Researcher: The target is a GNAT family N-acetyltransferase from Enterobacteriaceae: MSEFYSRAATVTDMPFIMGEFEDGARKGHFYEEILTSKVGKTFEQQLRLAIKTNEQGQYSGHFIYILLRRSDDKKVGLIWFCAALDPTGVPRLELRAVSVVKELRGKGYGSMLVSNMIA

The starting design is a 64-residue minibinder: MSFIEKLKEELKEKLKEAKNPEEAIEAIKEIIEKINESDEPFSEEEIKKLAKAIEELMEEVFNS

The two are predicted to dock like this:
Amino acid sequence: MSEFYSRAATVTDMPFIMGEFEDGARKGHFYEEILTSKVGKTFEQQLRLAIKTNEQGQYSGHFIYILLRRSDDKKVGLIWFCAALDPTGVPRLELRAVSVVKELRGKGYGSMLVSNMIA
Amino acid sequence: MSFIEKLKEELKEKLKEAKNPEEAIEAIKEIIEKINESDEPFSEEEIKKLAKAIEELMEEVFNS
């Protein structure tokens, strides 16, 4: 039996999602720019719109999933990937972010956030 | 079997063997990297189908 389960993110997950990104930024594992009010607000608004679009059954091009612990439904991780064009205009999947809460982390995998989210 | 089916089978096996969330996320990352490194250009519709397949495998493995 799986100890964990996953589901698509909803807008009610935004505090968890932003909390993980801000925590990563404060610890140097994510872009510090999201800690400024302007960049952080723009980032949150864009992500919230993508999640809301997905909730309505529409295509945002962003895929955000929450990993949960089955025993208590605690949110323990997230993954975000999107459909994007590479520099030559070819459609690709791009991994934007991954996070695993500190209590479940192994040797650093959950602290690696994808740098291309800012560039 | 097709390239896409081979990737889906590989992801399913890696997810079944994952012992923690970090290993599962790494498996998904590796599959995405293989898709991006492919010599085969994918249409926008094919990219949507690949994303959907990843979602379905995550649900199959984690929610079963």

How does it sit?

Modeller: Its second and third helices lie across the target's strands. Binder I25, I28, I32, I47 and I54 cover a hydrophobic surface including target I79, F81, L93 and V98, while the tail reaches target F4 and Y5. Every structure and outcome here is computed, with nothing made or measured.

Researcher: Is binding impaired by F to Y at binder position 42?

Modeller: No, it's predicted to be preserved. This loop residue only grazes target P91 and R92, and tyrosine makes no lasting contact. The pose shifts, trading contacts elsewhere, and the starting design remains the current lead.

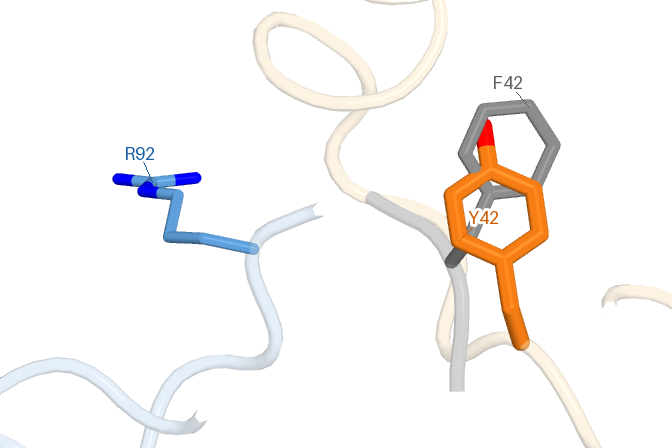
F to Y at position 42 near target R92, with the old side chain gray, the new one orange and target residues blue. Throughout, dashed lines are the polar contacts of just the one model drawn; the discussion ignores those that don't recur across predictions.

Researcher: How do I to M at positions 31 and 47 affect the bound state?

Modeller: It's predicted to be destabilised, with no reliable placement. Binder I31 has no steady target contact, whereas I47 nestles against target A83, P91, R92 and L93. Flexible methionine may fit there poorly, though either mutation could be responsible.

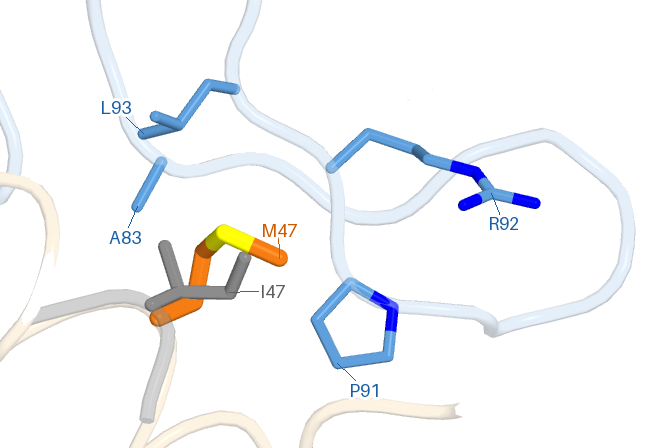
I to M at position 47, with target A83, P91, R92 and L93.

Researcher: Up, down or flat: F to W at position 42 with I to P at 54?

Modeller: Down, by prediction, and the pose is uncertain. Binder I54 normally rests on target F81. Proline could disrupt that third helix, although the bulkier tryptophan may contribute.

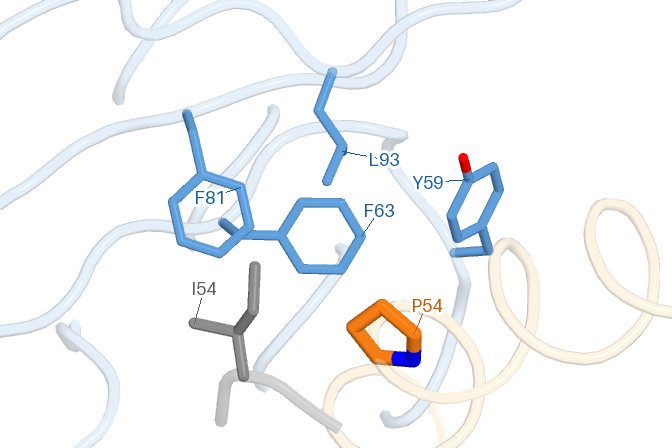
I to P at position 54, overlaid on the earlier pose, with target F63, F81 and L93.

Researcher: Should N to Y at position 36 with I to M at 47 bind worse than the current lead?

Modeller: Yes, worse is expected, with no dependable docking. Binder N36 lies against target R92 and hydrogen-bonds to the backbone of L93. Tyrosine might not reproduce that geometry, but the accompanying methionine confounds the comparison.

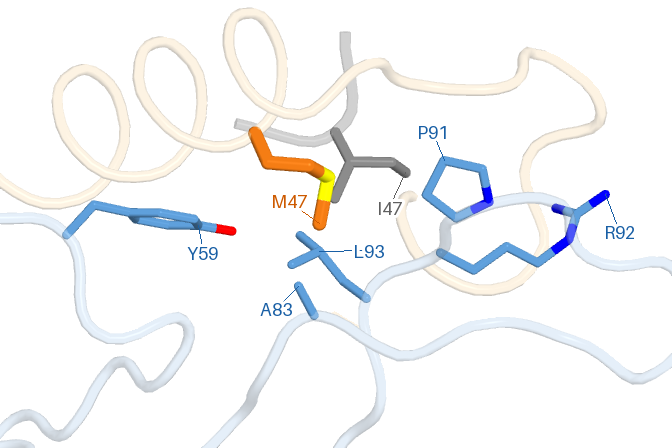
I to M at position 47, with target Y59, A83, P91, R92 and L93.

Researcher: Which way does E to D at position 44 shift affinity?

Modeller: Neither way; predicted affinity is about unchanged. Both acidic side chains just brush target P91, although binder E55 loses its hydrogen bond to target Y65. The current lead stays.

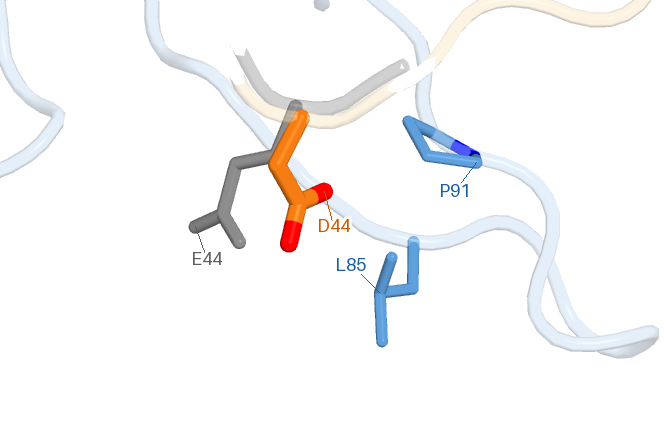
E to D at position 44, with target L85 and P91.

Researcher: Evaluate P to D at position 21 with N to K at 36.

Modeller: It probably underperforms the current lead, and its position is unresolved. Binder P21 sits against target F4, L67 and V100, an unpromising place for a charge. Lysine at 36 could also repel target R92.

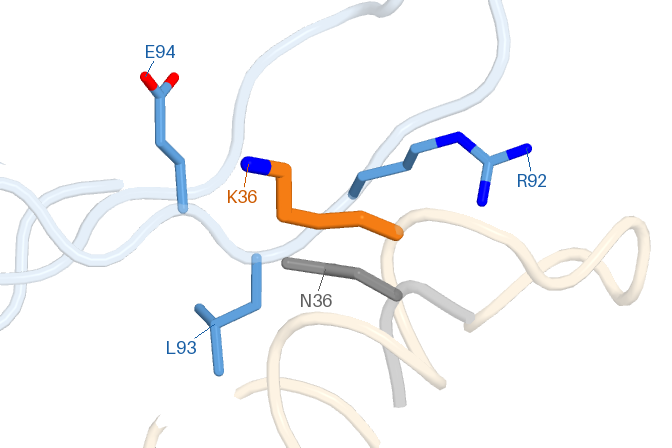
N to K at position 36, with target R92, L93 and E94.

Researcher: Is binding impaired by N to L at position 36 with F to V at 62?

Modeller: Yes, it's predicted to be impaired, with no trustworthy pose. Leucine's side chain cannot hydrogen-bond as asparagine's can, and valine may be too short to replace binder F62 against target F4, Y5 and L67. Their effects can't be separated.

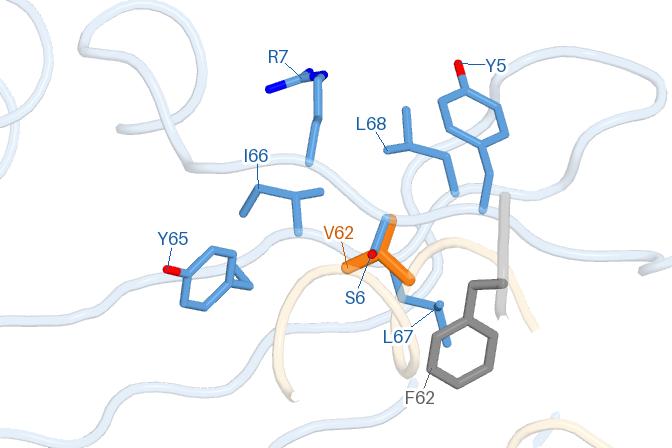
F to V at position 62, overlaid on the earlier pose, with target Y5, S6 and L67.

Researcher: What do S to P at position 43 and L to Y at 50 do to the bound state?

Modeller: They're predicted to destabilise it, leaving the arrangement unclear. Binder S43 and L50 only skim target P91 and L93, respectively. Perhaps the binder's own fold suffers, through altered loop geometry or crowding between helices.

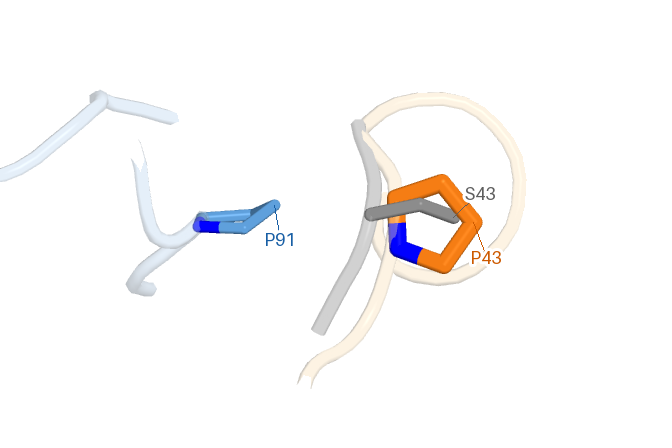
S to P at position 43, with target P91.

Researcher: Up, down or flat: D to A at position 39 with E to K at 59?

Modeller: Up, in the prediction, making this the current lead. Binder position 39 has no steady contact either way, and 59 goes from grazing target S6 to grazing Y65. Binder E55 gains packing on target F63, but these small changes hardly explain the improvement.

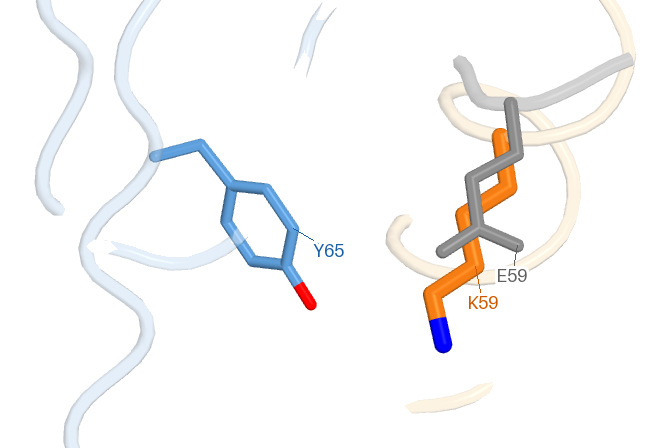
E to K at position 59, with target Y65.

Researcher: Should K to F at position 29 with V to L at 61 bind worse?

Modeller: Yes, it's expected to, and no convincing pose emerges. Binder K29 lies against target L95, which a rigid ring may suit less than a flexible chain. Binder V61 has no steady target contact, but its mutation could still matter.

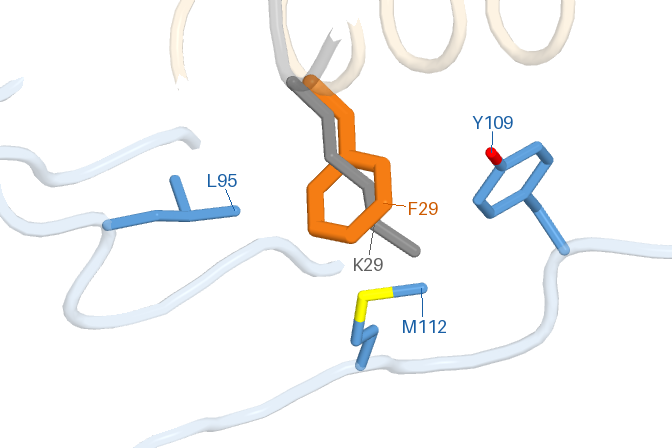
K to F at position 29, with target L95, Y109 and M112.

Researcher: Which way does I to A at position 47 shift affinity?

Modeller: Sharply downward, by prediction, with no reliable docking. This single mutation isolates the position: alanine probably leaves unfilled the space isoleucine occupies against target A83, P91, R92 and L93.

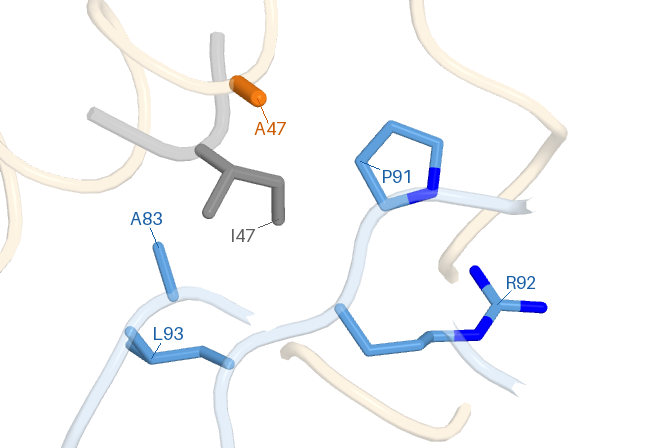
I to A at position 47, overlaid on the earlier pose, with target A83, P91, R92 and L93.

Researcher: Evaluate E to K at positions 22 and 26.

Modeller: It probably underperforms the current lead. Binder E22 packs against target K107 and Y109, whereas lysine only brushes G108 and Y109. Position 26 loses its faint touch on Y109, and binder I25 loses its packing there. Positive charge may be unwelcome near target R105 and K107.

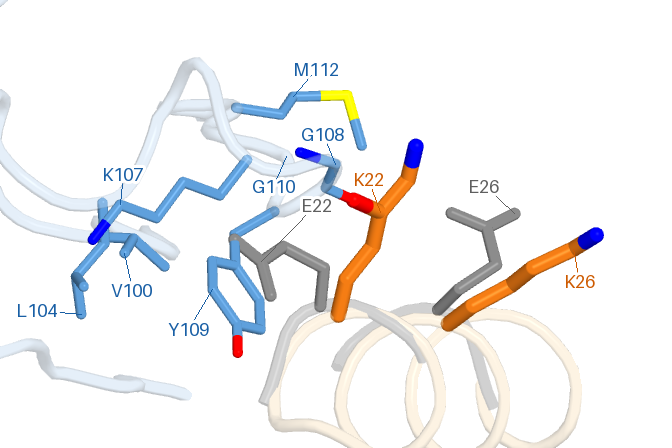
E to K at positions 22 and 26, with target K107, G108 and Y109.

Researcher: Is binding impaired by I to F at position 47?

Modeller: Yes, severely in the prediction, and the placement becomes uncertain. Phenylalanine is hydrophobic but perhaps too bulky beside target P91 and L93. Together with alanine and methionine, it suggests this site needs a particular shape.

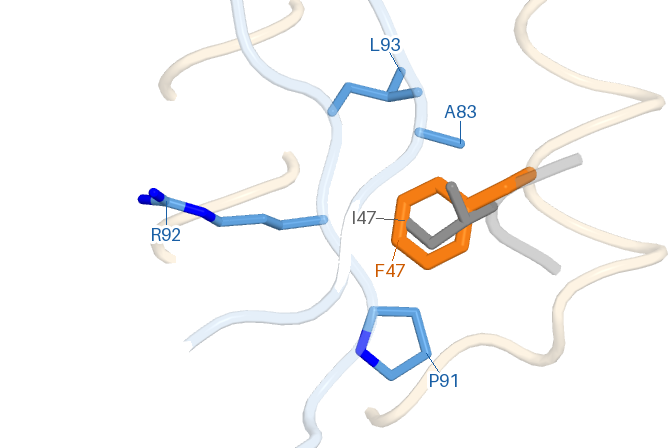
I to F at position 47, with target A83, P91, R92 and L93.

Researcher: How do P to A at position 21 and E to D at 23 affect the bound state?

Modeller: It's predicted to be destabilised. Alanine keeps proline's contact with target L67 but loses F4, and binder I25 loses target Y109. Neither residue at 23 makes steady contact, so reduced packing is a plausible cause, though unproven.

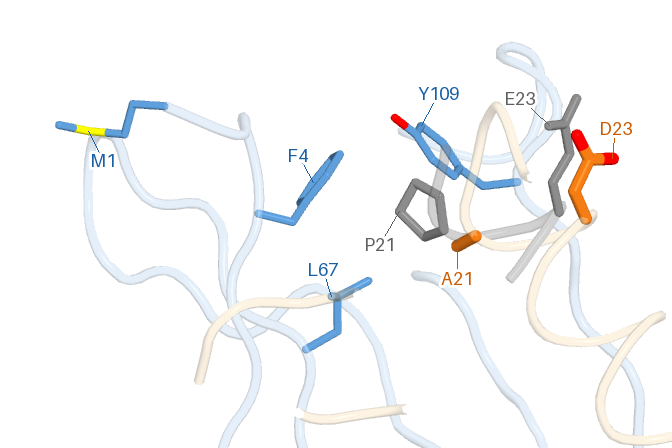
P to A at position 21 and E to D at 23, with target F4, L67 and Y109.

Researcher: Up, down or flat: K to E at position 19 with K to R at 29?

Modeller: Up, as modelled, so this becomes the current lead. Binder E19 now just reaches target M1, and R29 keeps lysine's packing on target L95. Binder K52 gains target F63, I25 loses target Y109, and the backbone hydrogen bond to target R70 passes from binder F62 to N63. Neither mutation clearly accounts for the gain.

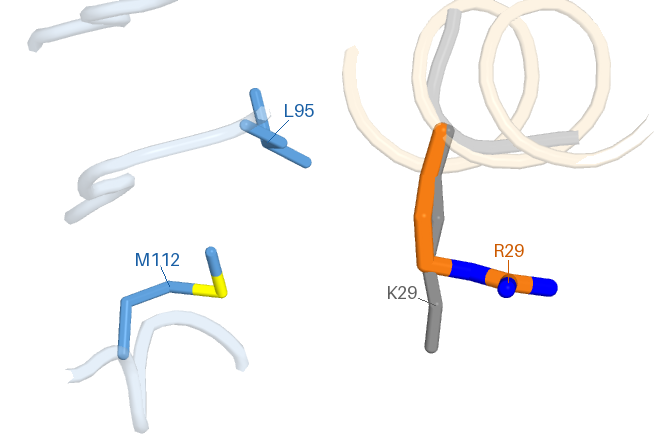
K to R at position 29, with target L95 and M112.

Researcher: Should F to L at position 62 bind worse than the current lead?

Modeller: No, it's predicted to bind far better and is carried forward. Leucine keeps target F4 and Y5, gives up M1 and L67, and its backbone now hydrogen-bonds to S6. Binder A24 gains target F4 and I25 gains target L67, while K59 loses target Y65. Leucine may let the tail settle against the strand while keeping reach that valine lacks.

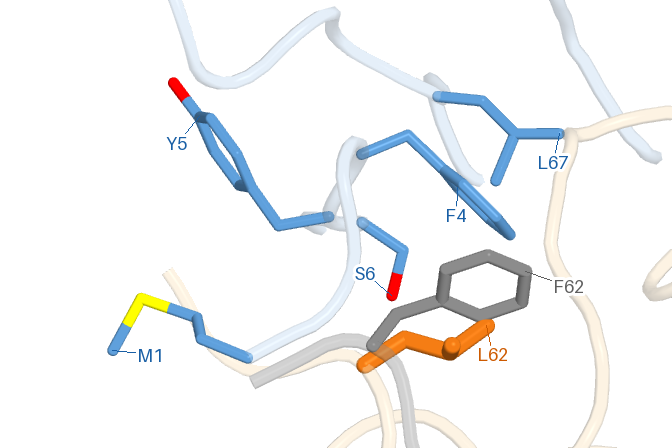
F to L at position 62, with target F4, Y5, S6 and L67.

Researcher: Which design is best overall?

Modeller: That one, predicted to bind far better than the start, with a confidently modelled interface. It carries binder E19, R29, A39, K59 and L62: MSFIEKLKEELKEKLKEAENPEEAIEAIREIIEKINESAEPFSEEEIKKLAKAIEELMKEVLNS

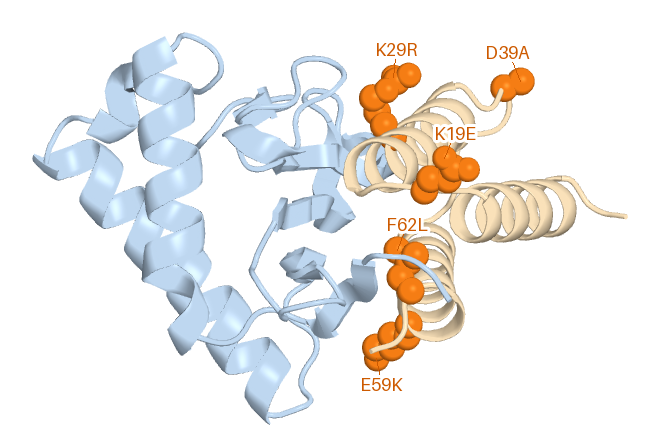
The final complex, target pale blue and binder pale orange, with side chains changed from the start as orange spheres.

Researcher: What does this target want from a binder?

Modeller: The predictions favor fitted aliphatic side chains over its strands, most clearly isoleucine at binder position 47 and leucine at 62. Binder I25, I28, I32 and I54 complete that surface, with P21 against target F4 and a long, flexible R29 on target L95.

Around it, they favor polar partners: binder E22 and E26 at the target loop from R105 to Y109, N36 at the backbone of target L93, and E55 at target Y65.

They argue against shrinking or enlarging binder I47. More tentatively, since these mutations come in pairs, avoid replacing P21 or N36, making 22 and 26 positive, adding rings at 29 or 50, or putting proline inside the third helix.